The target is a DUF5678 domain-containing protein from Myxococcia.

Target sequence: MSRAFGRGERVQWDVLRRHSDYQGLWVALNAVRYDSGIPLEGELVDVDEDLAVLCARIQSAEDTACAILFCEDKSSTARGAVRSG

Starting minibinder sequence: DEERELKLVRRAVENLVELYKNGRRIIIFLDFSESELEEILEAIRELREELGVNVKVTIVPNSDGRATLILEPVDD

Modelled complex:
Amino acid sequence: MSRAFGRGERVQWDVLRRHSDYQGLWVALNAVRYDSGIPLEGELVDVDEDLAVLCARIQSAEDTACAILFCEDKSSTARGAVRSG
Amino acid sequence: DEERELKLVRRAVENLVELYKNGRRIIIFLDFSESELEEILEAIRELREELGVNVKVTIVPNSDGRATLILEPVDD
């Protein structure tokens, strides 16, 4: 299964974190631009559901990733209003 | 669940420090509710002391009672 963005593609963090392809996954970004200390955008380096696996690949692949983020869109739906239980 | 969030933080700190020990400086960003932060910060403090590691923690408030936790390795 392929995801919406490819390696090396510059992506907006707000878009990436809310995208259904990335929910619950760790992403590694390079050349990150920040706004008030928060990532705004960056080049997608790698993705994995397991942080340790992601980190091992970064080390062995000679990637220059500088930021790792966890994709979860809890802030836009923080009220939990759609859960009916 | 707070237990799941604590596990995410522990994994983040452990991997961050391991990468730094191997010459890789990586910054990790996590998003939590403000209600979770006290327990998360306590867990980080315990990891600092138990593992003998230095981690810089920055908290940036977001909307709706959530915050971004920024974890950085520091020289020591």

Nothing here was measured: every structure and every effect on binding comes from prediction.

The first mutant, L19E + I27L + I28E + D64S, is predicted to bind far worse than the starting design and has no reliable placement on the target. Originally, the binder's helical L19 rests against target C55 and Q59, while I27 in its first strand forms backbone hydrogen bonds with target C66 and I68. Its neighbor I28 grazes target W26 and I68. Glutamates at 19 and 28 would bring charge into largely nonpolar surroundings, a plausible cause of the loss. The start remains the working design.

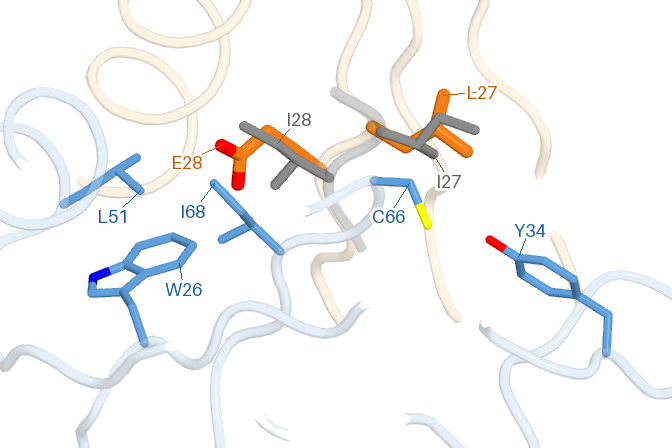
I27L and I28E overlaid on the earlier pose near target W26, C66 and I68, with old side chains in gray, new ones in orange and target residues in blue. Only one of the repeated predictions is pictured each time, with dashes for its possible hydrogen bonds; some don't hold up in repeat predictions, and the text doesn't count them.

R4N + R25L + I26Y + R66F is computed to be strongly unfavorable. In the loop before the binder's first strand, Y26 keeps the contacts of I26 with target C66 and I68, and also reaches target I58 and hydrogen-bonds to its backbone. Replacing binder R4 and R66 removes positive charge near target K74. These apparent gains leave the outcome unexplained.

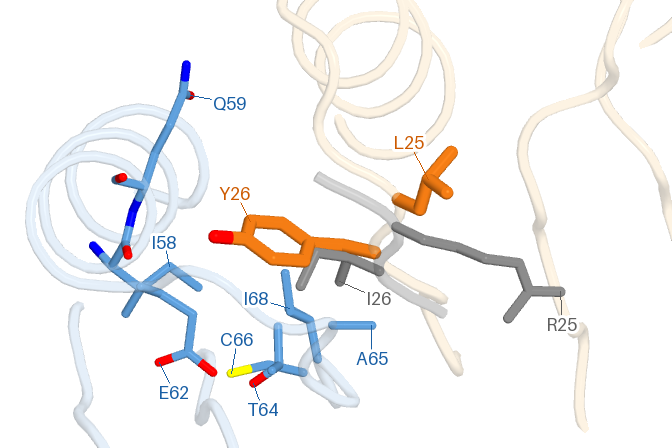
I26Y and R25L beside target I58, A65, C66 and I68.

With R24Y + I27Y + F29W + D31V, predicted binding is much weaker and the pose becomes uncertain. Binder F29 normally lies against target Y34, P39, A67 and L69, a hydrophobic patch that may be too small for tryptophan. The mutant also replaces binder R24, which hydrogen-bonds to the backbone of target Q59, and D31, which pairs with target R17, so no single cause stands out.

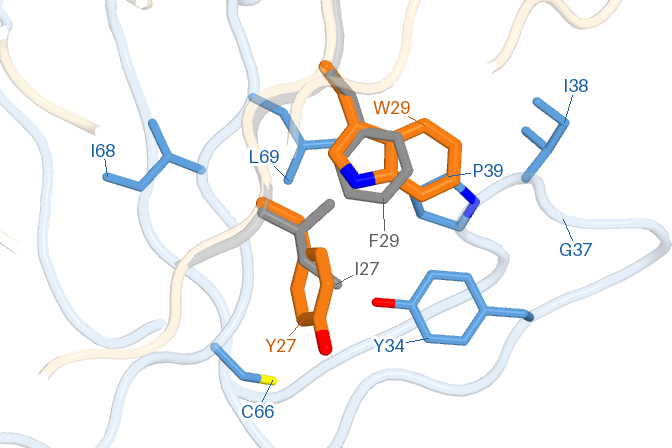
F29W and I27Y superimposed on the earlier pose, with target Y34, P39, C66, I68 and L69.

A12E + N22S + I26M + F29W is also predicted to bind far worse, with no dependable pose. Tryptophan at binder position 29 is common to this mutant and the previous one, which adds to the suspicion of crowding. However, replacing the helix's small A12 with glutamate could independently put a charge close to target L51.

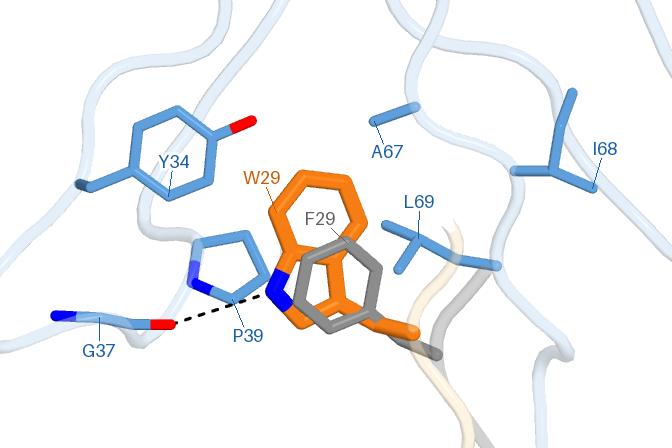
F29W among target Y34, P39, A67 and L69.

A large loss of affinity is predicted for N15G + I26V + D31P + I40F. Binder N15 lies against target L51, A52 and C55, whereas glycine only brushes C55 and tends to destabilize a helix. Binder V26 has a looser hold on target C66 and I68, and P31 exchanges the salt bridge to target R17 for contact with F70 and E72. Stripping the side chain from position 15 is a reasonable suspect, though it is not tested alone.

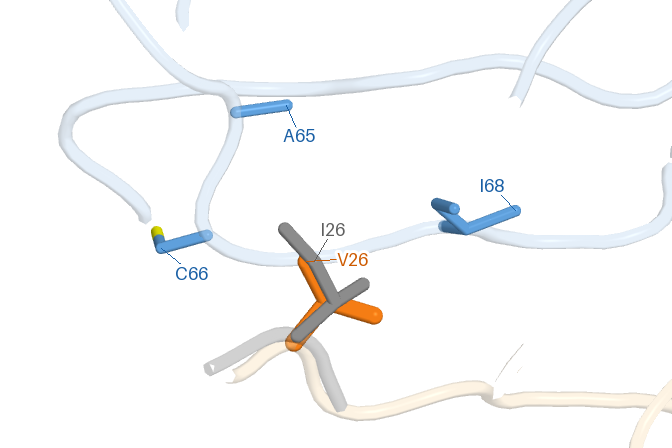
I26V next to target A65, C66 and I68.

L8R + N15Q is predicted to bind more tightly and becomes the working design. Both positions lie on the binder's first helix. R8 keeps leucine's contacts with target W26 and F70 and adds a salt bridge to target E72: arginine's hydrocarbon stem can lie against aromatic rings while its tip reaches a charge. Q15, one methylene longer than asparagine and better suited to a helix, still covers target L51, A52 and C55. Either substitution, or both, could account for the gain.

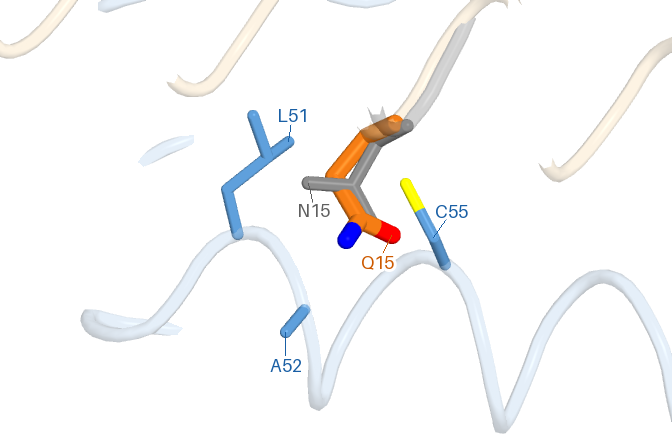
N15Q facing target L51, A52 and C55.

On this new background, N22D + I26Y + I27M + I28V is computed to be highly unfavorable. Binder Y26 spreads toward target I58, D63 and T64 but leaves A67. Binder M27 keeps the backbone pairing with target I68 and loses that with C66, while binder R24 loses its hydrogen bonds to the backbone of target I58 and A65. A bulky ring at 26 may be shifting the loop and loosening the end of the paired strand.

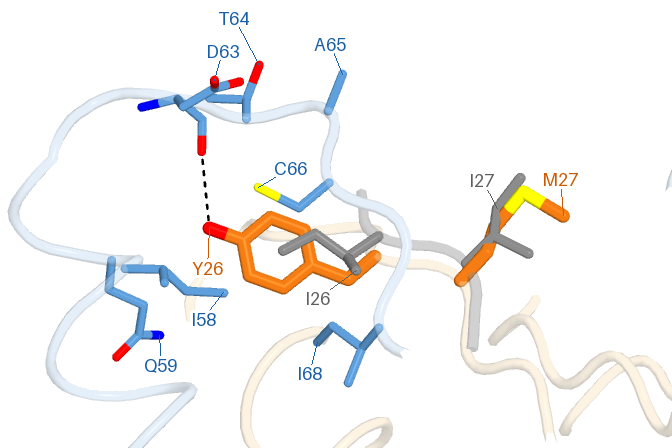
I26Y and I27M with target I58, D63, T64, C66 and I68.

The mutant R4H + Q15F + N22S + I26L is predicted to bind worse. Binder F15 meets the same target residues as glutamine, S22 hydrogen-bonds to target Q59, and L26 stays on target I68 while trading A67 for A65 and C66. These modest rearrangements offer no clear reason for the decline.

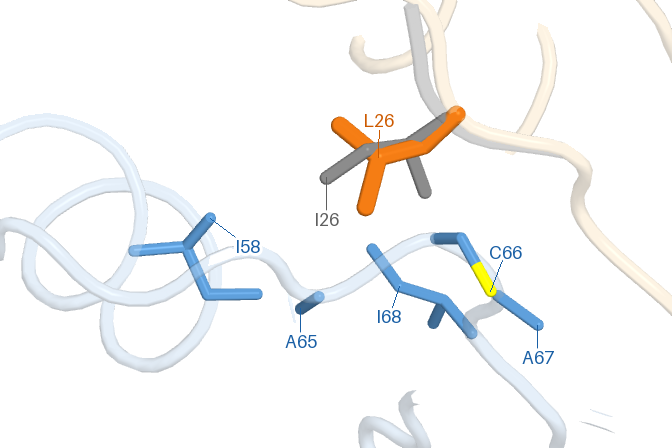
I26L alongside target A65, C66, A67 and I68.

For A12I + I28Q + F29L + L30Y, predicted binding is far weaker and no convincing complex emerges. Three consecutive residues of the binder's pairing strand change at once. Leucine at 29 may underfill the patch around target Y34 and P39, while tyrosine at 30 needs more room than the leucine that rested on target W26. Enlarging binder A12 near target L51 could add further strain.

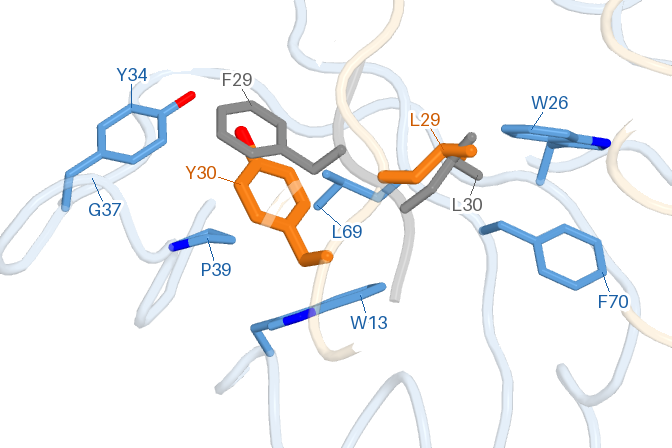
F29L and L30Y near target W26, Y34, P39 and L69.

D64V + R66Y leaves predicted binding essentially unchanged and is not carried forward. In the binder's third strand, Y66 still lies against target K74, now without a like charge, and also touches target T77. Binder V64 makes no lasting contact. This edge of the interface appears to accept an aromatic residue in place of arginine, with no net benefit from the pair.

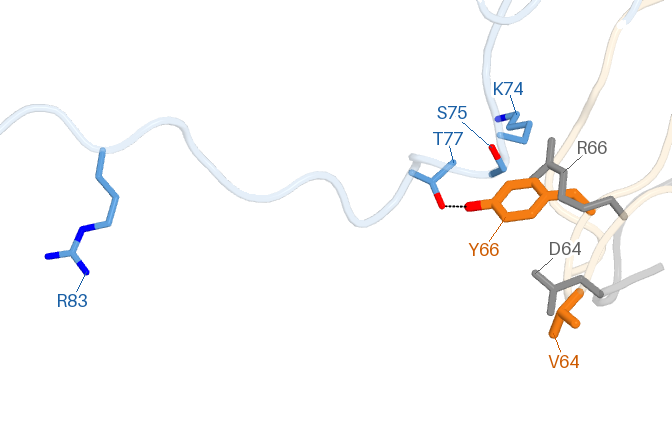
R66Y and D64V near target K74, S75 and T77.

A12V + D31A is predicted to bind much more weakly. Binder V12 now presses on target W26, where alanine merely skimmed L51, and A31 gives up the salt bridge to target R17 with nothing in its place. The new hydrophobic contact may really be crowding, consistent with the poor showing of the glutamate and isoleucine mutants at 12, but the lost ion pair could also contribute.

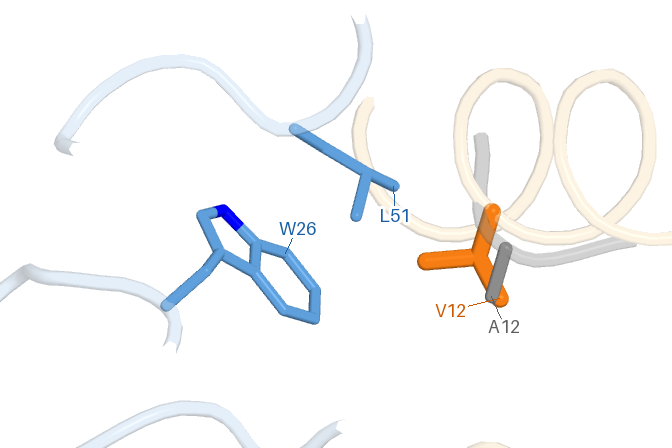
A12V beside target W26 and L51.

The pair D1W + F29Y is computed to be unfavorable. Binder W1 has no persistent contact with the target, which directs attention to position 29. Tyrosine keeps target P39, A67 and L69 and shows an additional backbone hydrogen bond to target F70, but it no longer lies against target Y34. The added hydroxyl may be enough to disturb the ring's seating in this nonpolar site.

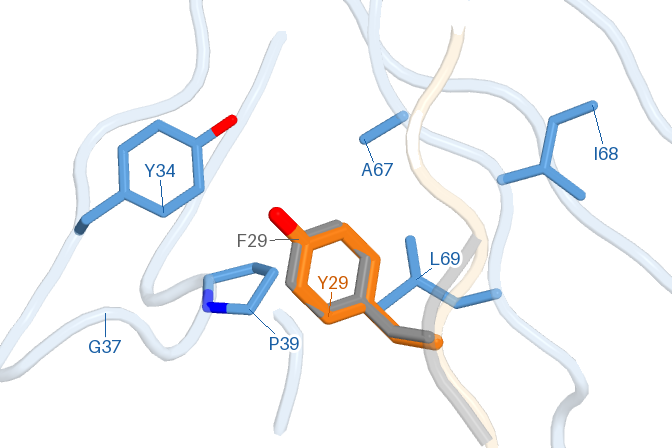
F29Y with target Y34, P39, A67 and L69.

Weaker binding is predicted for R8I + N22D + L30V + D64H. Binder I8 still covers target W26 and F70 but cannot form a salt bridge with E72, and the ion pair between binder E5 and target K74 also disappears. Binder V30 remains on target W26, and D22 remains on Q59. With these contacts preserved, the lost charge interactions are a possible explanation.

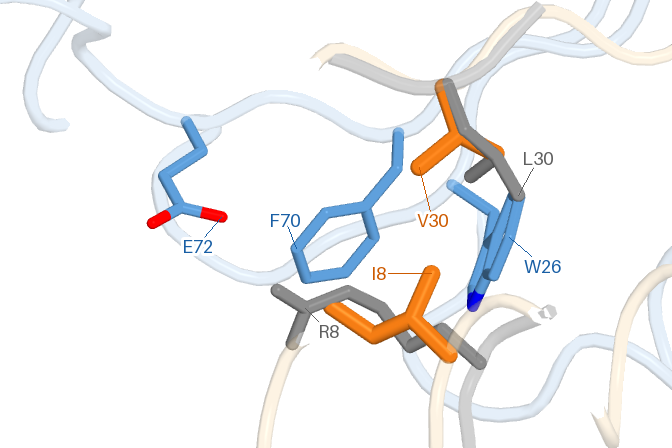
R8I and L30V near target W26, F70 and E72.

N22H + R24K + D31P + R48E is predicted to bind better, and all four substitutions enter the working design. Binder H22 lies against target Q59, while K24 gives up arginine's salt bridge to target D63 and its hydrogen bonds to the target backbone. Binder P31 trades the ion pair with target R17 for contact with F70, and E48 is away from the interface. Elsewhere, binder F29 gains a backbone hydrogen bond to target F70, and R66 pairs with target E72, which R8 no longer does. Better seating of the strand may outweigh the lost polar contacts. D31P also appeared in a much poorer mutant, so it does not guarantee a gain.

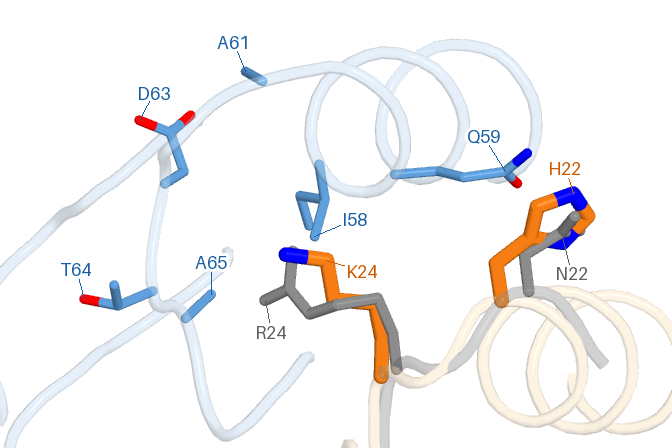
R24K and N22H near target I58, Q59, A61 and D63.

Against this working design, R11H + Q15Y + I28V + R66F is computed to be very unfavorable. Binder Y15 touches the same patch on target L51, A52 and C55, but binder I26 loses target A65, C66 and A67. Binder F66 stays on target K74 and forfeits the salt bridge to E72. Both mutants with a ring at 15 fare worse, suggesting that extra bulk there is unhelpful, although each carries other changes.

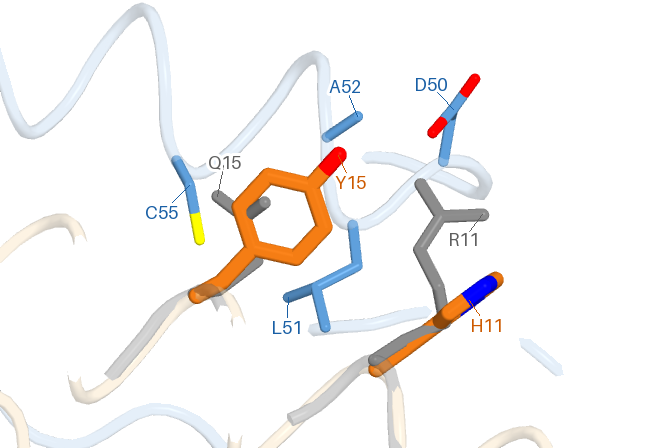
Q15Y and R11H beside target D50, L51, A52 and C55.

R8L + I26F + R66D + I70W is predicted to bind far less tightly. Like tyrosine before it, binder F26 reaches target I58 and T64, and it leaves A65 and A67. Binder D66 abandons target E72 and K74 for R17, and binder W70 meets target Y34. Meanwhile, binder L30 comes off target W26 and binder T68 off target I38. The pattern suggests that the binder's sheet has shifted, gaining contacts at the expense of its earlier fit.

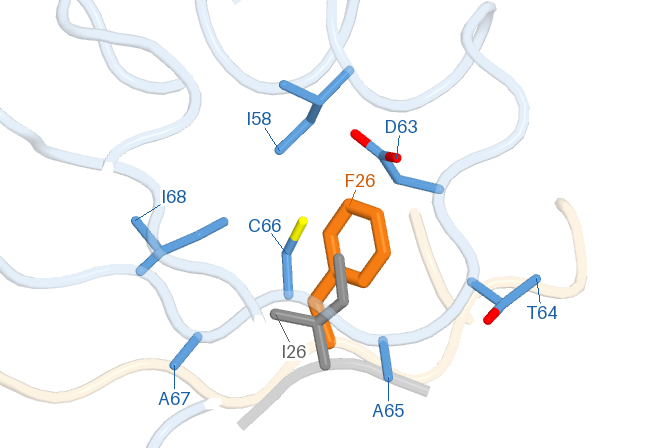
I26F with target I58, T64, C66, A67 and I68.

The combination I27K + I28V + F29K + R66H is predicted to bind far worse. Binder K29 hydrogen-bonds to target Y34 and still touches L69, but leaves P39 and A67; a flexible, charged chain is probably a poor replacement for a flat hydrophobic ring. Binder K27 loses the backbone pairing with target C66, H66 loses the salt bridge to target E72, and binder T68 again separates from target I38.

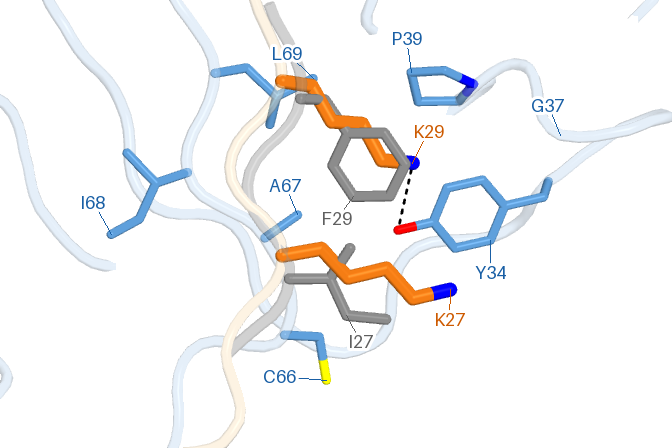
F29K and I27K near target Y34, P39, C66, I68 and L69.

With R8F + R11Y + A12P + I28V, predicted affinity falls sharply and the binder finds no well-defined pose. Proline at binder position 12 removes a backbone hydrogen bond from the middle of the first helix and may kink it. That helix carries the side chains covering target W26, F70 and L51, so distortion could matter more than any packing offered by the new rings at 8 and 11.

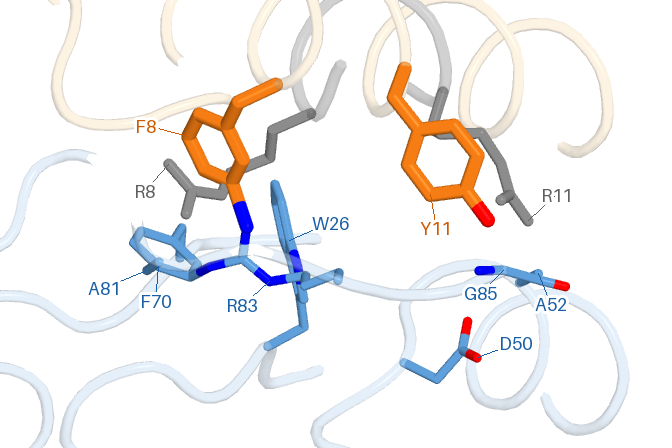
R8F and R11Y near target W26, D50, A52 and F70.

E18R + I26V is computed to be roughly neutral, and the working design stays as it is. Binder R18 forms a hydrogen bond with target Q59, which glutamate only grazed. The smaller V26 keeps target I68 but loses A65, C66 and A67. The two effects may cancel, or both may be minor; in either case, valine at 26 is tolerated in this setting.

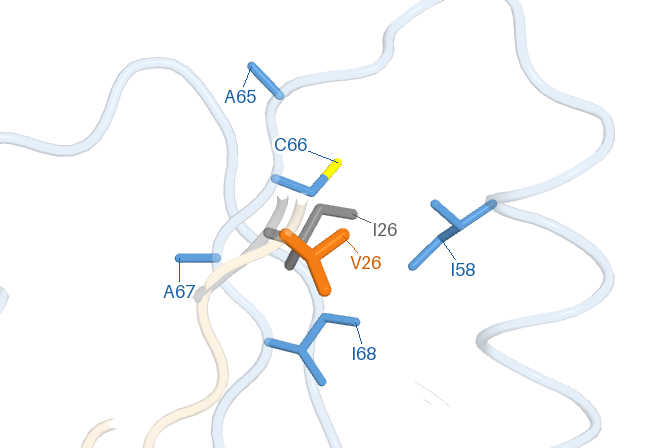
I26V beside target A65, C66, A67 and I68.

The best design overall carries L8R + N15Q + N22H + R24K + D31P + R48E. It is predicted to bind better than the start, with a confidently modelled interface.

Final sequence: DEERELKRVRRAVEQLVELYKHGKRIIIFLPFSESELEEILEAIRELEEELGVNVKVTIVPNSDGRATLILEPVDD

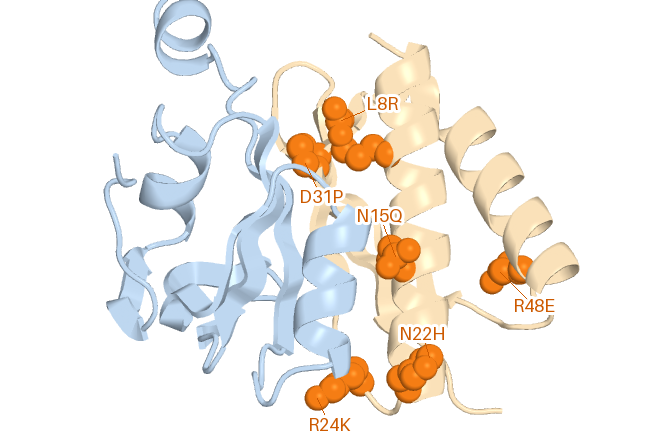
The final complex, with the target in pale blue, the binder in pale orange and side chains that differ from the start as orange spheres.

The predictions favor a binder that pairs a strand with the target's backbone at C66, I68 and F70, through binder I27 and F29, and surrounds that pairing with closely fitting side chains. Phenylalanine is preferred at 29, against target Y34, P39, A67 and L69; every mutant with a larger, smaller or more polar residue there fares worse. Binder 26 suits a compact branched residue, isoleucine or valine, on target I68. Binder L30 and P31 cover target W26 and F70, while binder V60 and T68 rest on target I38.

Along the binder's helix, the favored arrangement is arginine at 8 over target W26 and F70, a small alanine at 12, glutamine at 15 on target L51, A52 and C55, and L19 and H22 toward target Q59. At the edge, binder R66 pairs with target E72, although tyrosine is tolerated there in an earlier design.

The predictions argue against aromatic rings at binder 15 and 26, larger residues or proline at 12, glycine at 15 and charges at 27 through 29. These cautions are inferred from combined substitutions. Extra contacts repeatedly accompany weaker predicted binding, so preserving the strand pairing and the packing around it appears to matter more than reaching additional target residues.